Reshaping a minibinder against a DUF3806 protein

The target was a DUF3806 domain-containing protein from Neorhodopirellula pilleata, modelled with this sequence: MFAFLLSLVGCAPSNKAGGSIEDSIRQLTSEDESYLNTKRAVFTRDSPDDVRARFKNALLGKGNMSLADDLEAIGVVFGDLIANDSPMTWVTVEFEGERMFAMTYPKTSVVLFPIAMIDKRARKGEVIDLPTLVSDTIATVERSIQNPEYQR

The starting design was a 63-residue minibinder: MKRVLQLLFYGQPKSMVEEIKEFLEELKEEFPNVISAKISPVAAKRGTIYFIQVVVEDDDDEQ

Predicted starting complex, target first:
């Protein structure tokens, strides 16, 4: 669960007093990979009839319909799309004694928290345009890494 | 007032995608207050990701 990092700061985490977050980067374990796969599986369950029912119920009942009920699962897909379109990869980092899923750009100090980025937007009631958010995030990171302070 | 209804799914066969496209057209015919309905593919390592977005304009007097 990653809500505490972004709820408190509201920015992309980069550096905090004390230790540097990028010093705690670890490659995913097989258990980490398995956990991410359980979240990806959320999006493989719907049949065409399920889709029809969900949209019709929302239209008739005037309810909302977000990308998924599981916000963490949306965050995992967001990170997967970032990894698909950039050199960034999934890792874990430690923040205040807690191991968290994150993404890093190789040979830089950039650390992103895609799960928390989605959670923050969803809690604010924002409609998430996921493809646009992916391209904007990658563009921001690639612009930022031109600054020597992000080089490792 | 506008509502945005969204769905995302992974790696589905082309036949399901065609069924969904047909359904979105039927939705626009059945519900005049549907402003737009589309499905957008993104190719990814684990298969194609599909985003469905339906934008609805509700009347203020409806419940």
């Amino acid at each position: 669960m990653f809500a505490f990092l972004l709820s408190l700061v509201g920015c992309a985490p980069s550096n905090k007093a004390g230790g540097s977050i990028e010093d705690s980067i670890r490659q995913l374990t097989s258990e980490d990979e398995s956990y991410l796969n359980t979240k990806r599986a959320v999006f493989t369950r719907d049949s065409p009839d399920d889709v029809r029912a969900r949209f019709k119920n929302a239209l008739l009942g005037k309810g909302n319909m977000s990308l998924a009920d599981d916000l963490e699962a949306i965050g995992v897909v967001f990170g997967d799309l970032i990894a698909n379109d950039s050199p960034m990869t999934w890792v874990t980092v430690e923040f205040e004694g807690e191991r968290m899923f994150a993404m890093t750009y190789p040979k830089t100090s950039v650390v992103l928290f895609p799960i928390a980025m989605i959670d923050k937007r969803a809690r604010k009631g924002e409609v998430i345009d996921l493809p646009t958010l992916v391209s904007d995030t990658i563009a921001t990171v690639e612009r930022s890494i031109q600054n020597p302070e992000y080089q490792r | 007032m506008k509502r945005v209804l969204q769905l995302l799914f992974y790696g589905q066969p082309k036949s399901m995608v065609e069924e969904i496209k047909e359904f979105l057209e039927e939705l626009k015919e059945e519900f005049p207050n549907v402003i737009s309905a589309k499905i957008s593919p993104v190719a990814a390592k684990r298969g194609t990701i599909y985003f469905i977005q339906v934008v609805v304009e509700d009347d203020d007097d409806e419940q």

The site was a largely helical, hydrophobic surface. The binder's first strand ran past target Phe43, Phe55 and Val77, its helix covered the target from Pro48 to Leu59, and its third strand reached target Phe55, Leu59 and Leu130. All structures and outcomes here are predictions, with no affinity measurements behind them. Each candidate was made from, and compared with, the best design so far, called the parent.

Val56→Phe gave a far poorer predicted binder. In the binder's third strand, valine had rested against target Leu59. With phenylalanine, no reliable bound arrangement emerged, suggesting that the ring was too bulky for this position.

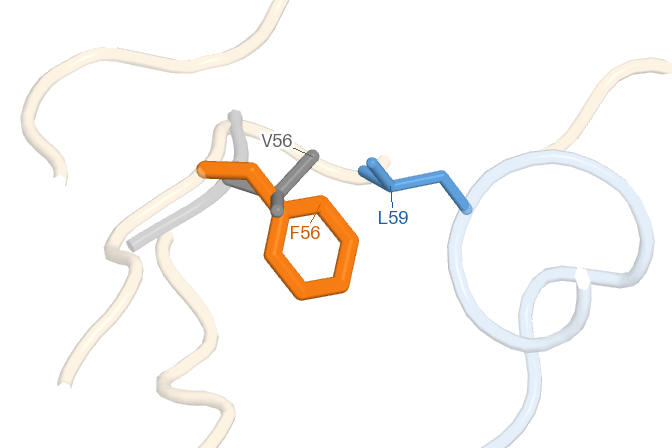
Val56→Phe is overlaid on the parent's pose beside target Leu59, with the old side chain gray, the new one orange and the target blue. Throughout, dashed lines are the polar contacts of just the one model drawn; some don't hold up in repeat predictions, and the text doesn't count them.

Val54→Ile made predicted binding much weaker. This valine, also in the third strand, had touched target Phe55. One extra carbon left the binder's placement uncertain, so the packing here probably had little room to spare.

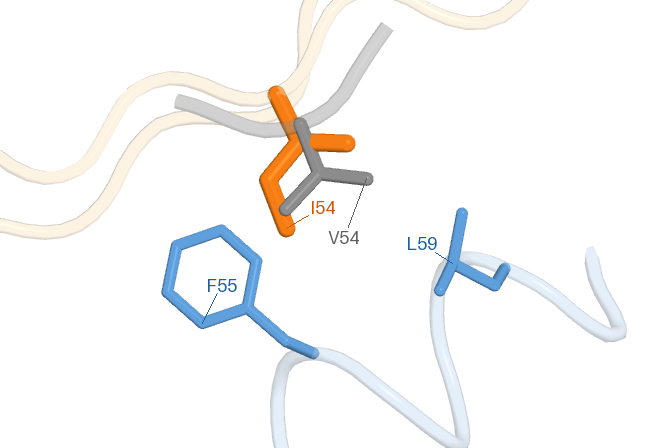
Val54→Ile is shown with target Phe55 and Leu59.

Leu8→Tyr + Arg46→Ser was far inferior by the score. The first-strand leucine had nestled against target Phe43, Leu67 and Val77. The loop arginine had formed a salt bridge with target Asp80, although it also lay near the like charge of target Arg40. The candidate could not be placed with confidence, and neither substitution could be singled out.

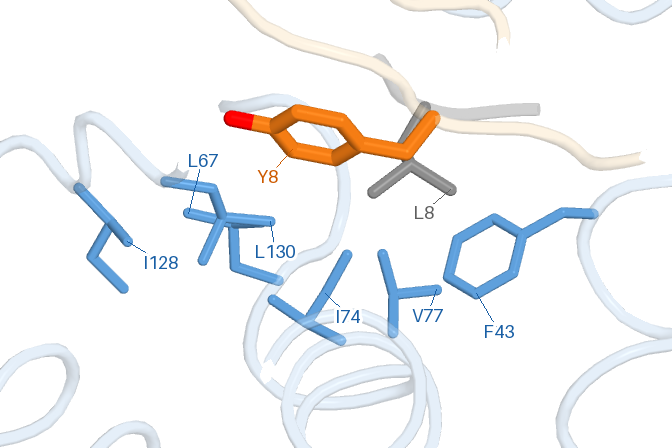
Leu8→Tyr is shown among target Phe43, Leu67, Ile74 and Val77.

Met16→Gln gave a better predicted binder and became the parent. In the binder's helix, methionine had touched target Ser47 and Pro48, whereas glutamine kept only the proline. The binder shifted, bringing its Val4 against target Gly125 and its Leu7 against target Phe43 and Arg54, while its Gln6 lost a backbone hydrogen bond to target Met65. The benefit may have come from this repositioning, since glutamine's own contacts did not explain it.

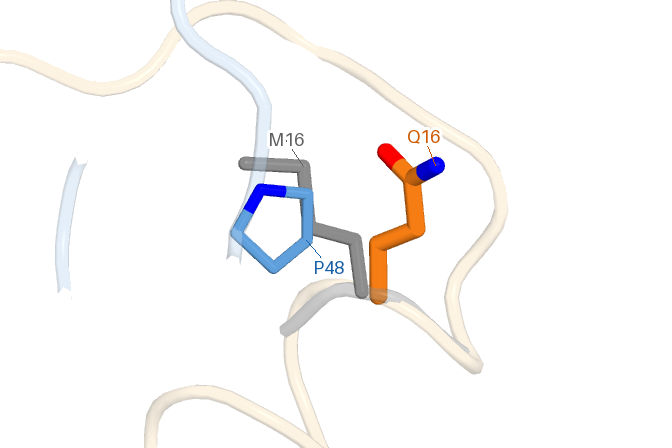
Met16→Gln is shown beside target Pro48, with the old binder overlaid on the new pose.

Phe23→Asn + Ile49→Tyr was expected to reduce affinity. The helix phenylalanine had lain across target Arg52, Phe55 and Lys56; asparagine kept Arg52 and hydrogen-bonded to the backbone of target Pro48. In the third strand, isoleucine had only grazed target Val77, while tyrosine pressed against both it and Phe43. The binder moved, and its Leu7 and Leu8 lost target Phe43 and Ile74, respectively, which may have outweighed the new contacts.

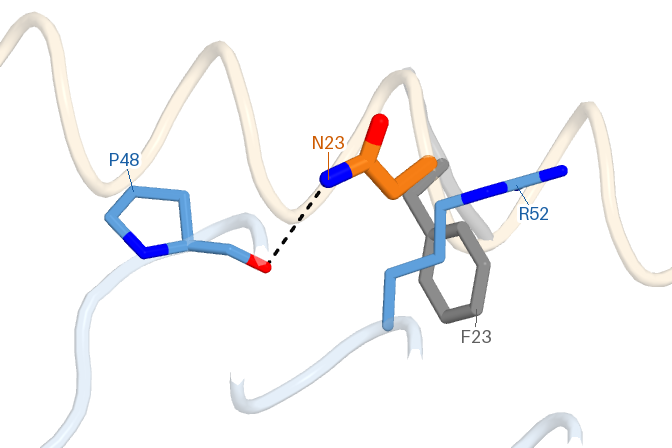
Phe23→Asn is shown with target Pro48 and Arg52, with the old binder overlaid on the new pose.

Phe31→Glu + Val54→Ser was predicted to destabilize the complex greatly. The loop phenylalanine had covered target Leu59 and Leu60, but glutamate found no lasting partner. Serine still touched target Phe55, as valine had, although the binder shifted. Both substitutions made hydrophobic contact residues polar, a plausible cost that could not be divided between them.

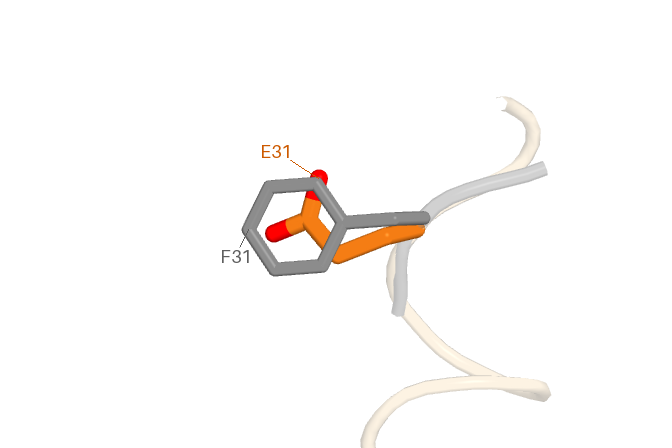
Phe31→Glu is shown with the old binder overlaid on the new pose and no target residue near enough to draw.

Gln6→Met made predicted binding stronger and was carried forward. This first-strand glutamine had touched target Ile74 and made a backbone hydrogen bond to target Ser66. Methionine reached a nonpolar cluster of target Leu71, Ile74, Ala122 and Ile128. New backbone hydrogen bonds also joined binder Lys2 to target Gly125 and binder Val4 to target Ala122. The flexible, hydrophobic side chain apparently helped seat the beginning of the strand.

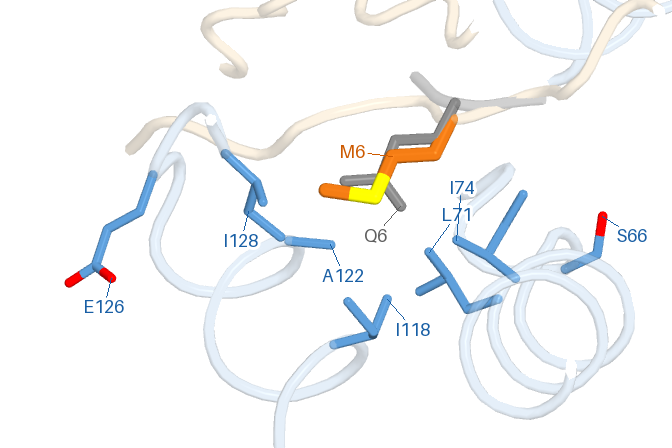
Gln6→Met is shown among target Ser66, Leu71, Ile74, Ala122 and Ile128.

Leu7→Ala + Pro13→Ser was superior by the score, and both substitutions entered the parent. In the first strand, alanine retained leucine's contacts with target Phe43 and Phe55 but gave up Arg54. Loop position 13 had no persistent target contact before or after. Binder Ile20 gained target Val51, perhaps reflecting a closer fit of the helix, but either the smaller side chain or the freer loop could have been responsible.

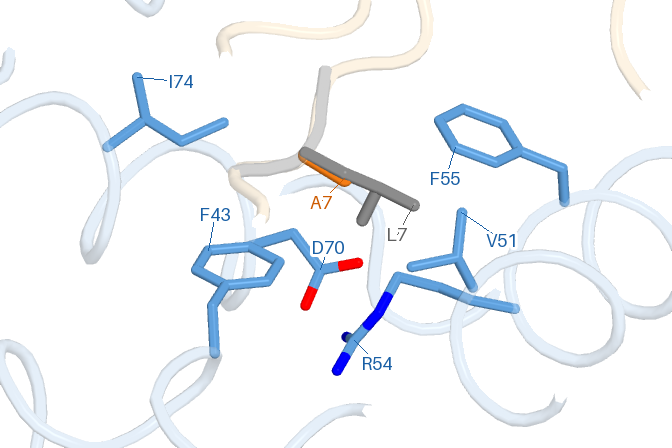
Leu7→Ala is shown with target Phe43, Val51, Arg54 and Phe55.

Leu8→Gly + Ala43→Gly gave a poorer predicted binder. Leucine had filled the space against target Phe43, Ile74 and Val77, and glycine scarcely reached the first two. Binder position 43, in the second strand, only brushed target Leu81 either way. Lost packing at position 8 was a likely cause, though either glycine could also have loosened its strand.

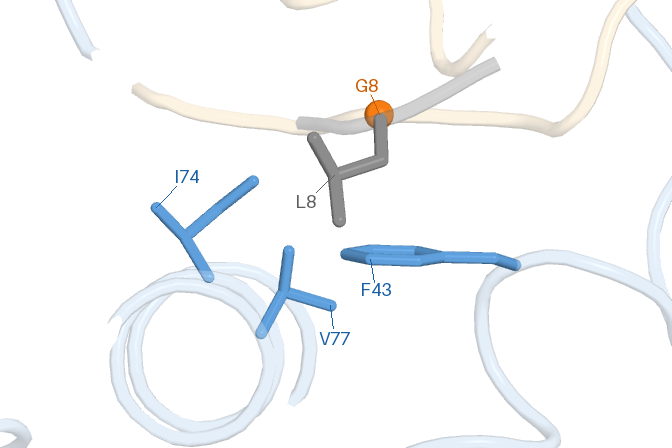
Leu8→Gly is shown with target Phe43, Ile74 and Val77.

Phe23→Asn, now alone, left predicted binding about the same, and the parent was retained. Asparagine gave up the ring's contacts with target Phe55 and Lys56 but hydrogen-bonded to target Arg52, which lost its salt bridge to binder Glu19. Gains and losses may have balanced. This cast suspicion on Ile49→Tyr in the earlier pair, although the parent had since changed.

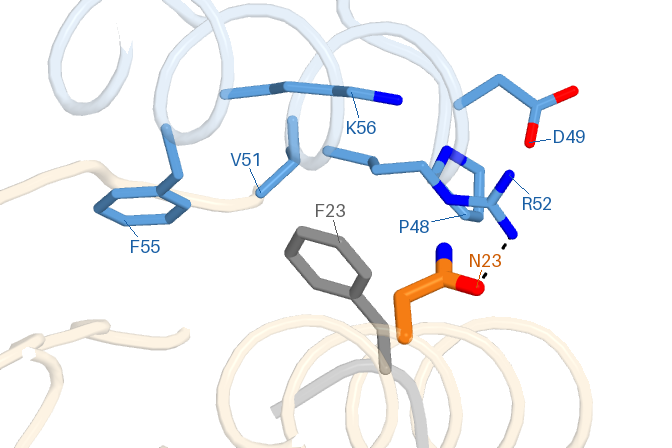
Phe23→Asn is shown with target Arg52, Phe55 and Lys56.

Glu30→Thr was roughly level by the score and was not adopted. The helix glutamate had formed a salt bridge with target Lys56, whereas threonine made no consistent contact. That charge pair seemed to add little, as is common when water competes for both partners.

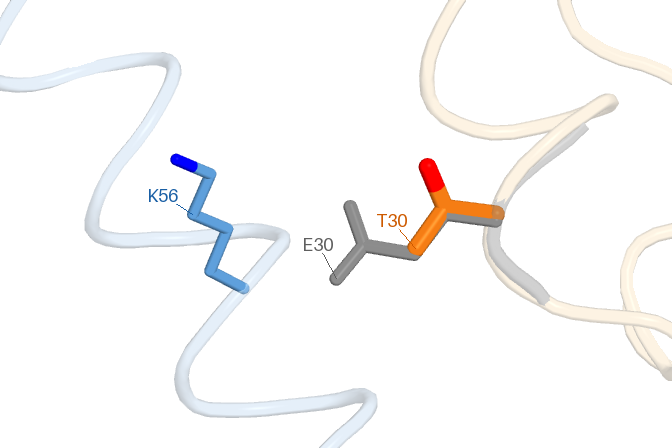
Glu30→Thr is shown beside target Lys56.

With Leu8→Tyr alone, predicted binding was weaker. Tyrosine kept leucine's contacts with target Phe43, Ile74 and Val77 and added a hydrogen bond to the backbone of target Arg40. However, binder Leu5 lost target Ala58, and binder Phe9 lost target Ser47 and Pro48. Accommodating the larger ring probably disturbed its neighbours along the strand.

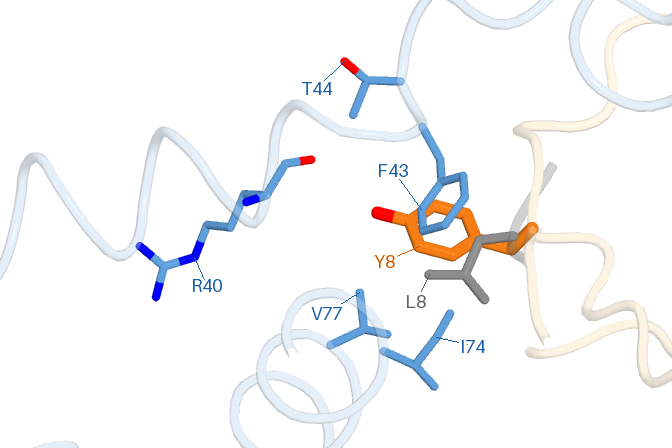
Leu8→Tyr is shown with target Arg40, Phe43, Ile74 and Val77.

Ile49→Met was expected to leave affinity essentially unchanged. Where the third-strand isoleucine had skimmed target Val77, methionine lay against both Val77 and Leu81. The extra contact brought no evident advantage, and the parent stayed.

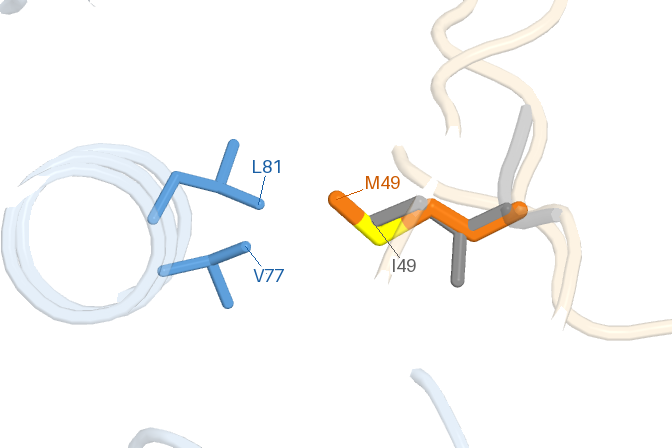
Ile49→Met is shown with target Val77 and Leu81.

Met6→Gln + Phe9→Met gave a much poorer predicted binder. Of the target cluster around the old methionine, glutamine held only Ile74, and the backbone hydrogen bonds to target Gly125 and Ala122 disappeared. Farther along the strand, replacing phenylalanine kept target Val51 but lost Ser47 and Pro48. The result agreed with the earlier gain from binder Met6, though the share due to Phe9 remained unknown.

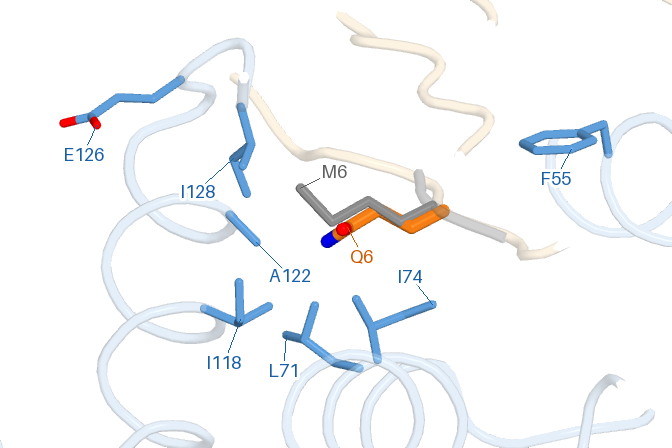
Met6→Gln is shown among target Leu71, Ile74, Ala122 and Ile128.

Met6→His + Val42→Ile was predicted to destabilize the complex. Histidine kept target Ile74 and Ala122 but missed Leu71 and Ile128, and the same two backbone hydrogen bonds vanished. In the second strand, isoleucine preserved valine's contacts with target Leu81, Leu130 and Pro131. The stiffer, more polar histidine was therefore the likelier cause, though it was not tested alone.

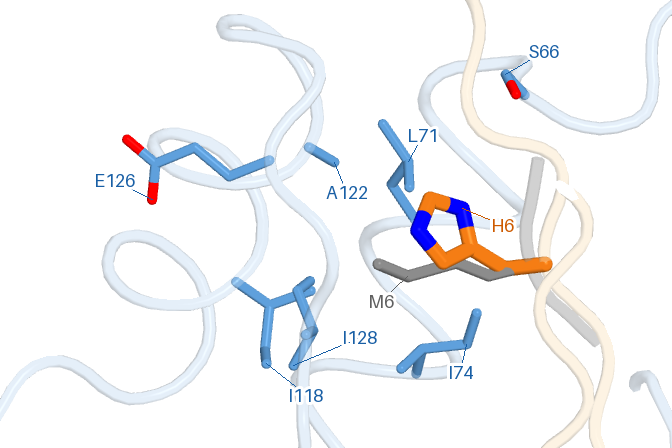
Met6→His is shown among target Leu71, Ile74, Ala122 and Ile128.

Leu8→Lys + Phe31→Leu was expected to reduce affinity sharply. Lysine kept target Phe43 and Val77 but exchanged Ile74 for Ala73, bringing a charge toward a nonpolar patch. In the loop, leucine held only target Leu59, where phenylalanine had also reached Lys56 and Leu60. Both substitutions may have contributed.

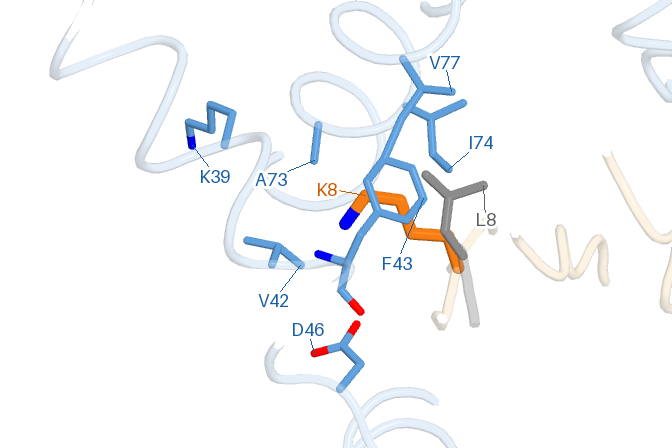
Leu8→Lys is shown with target Phe43, Ala73, Ile74 and Val77.

The best design overall carried Gln6→Met + Leu7→Ala + Pro13→Ser + Met16→Gln. It was a far better predicted binder than the start, with a confidently modelled interface.

Its sequence was: MKRVLMALFYGQSKSQVEEIKEFLEELKEEFPNVISAKISPVAAKRGTIYFIQVVVEDDDDEQ

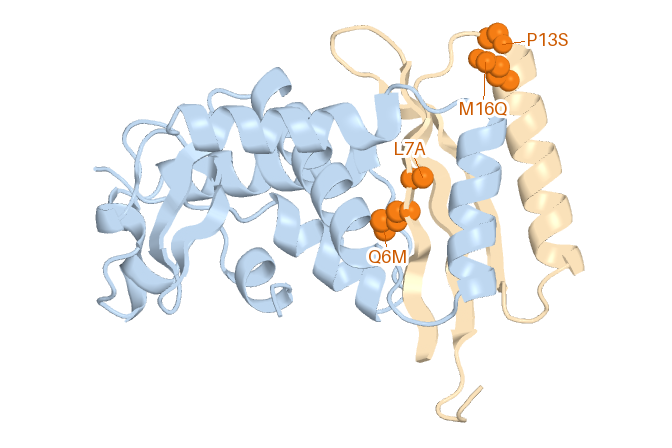
The whole final complex is shown with the target pale blue, the binder pale orange and the side chains that differ from the start as orange spheres.

Against this target, the predictions favored a first strand with closely fitted hydrophobic side chains. That meant flexible methionine at binder position 6, reaching target Leu71, Ile74, Ala122 and Ile128, and leucine at 8, against target Phe43, Ile74 and Val77. They also favored glutamine at 16, alanine at 7 together with serine at 13, and compact valines at 54 and 56, facing target Phe55 and Leu59. Binder Phe9 and Phe31 looked worth keeping, although that evidence came only from paired substitutions, while positions 23, 30 and 49 each tolerated a change.

The predictions argued against polar side chains at binder position 6, tyrosine at 8 and added bulk at 54 or 56. Less directly, they disfavored glycine or lysine at 8, tyrosine at 49 and polar residues at 31 and 54. Above all, they favored side chains that matched the size of the target's nonpolar patches while leaving neighbouring contacts and backbone hydrogen bonds in place.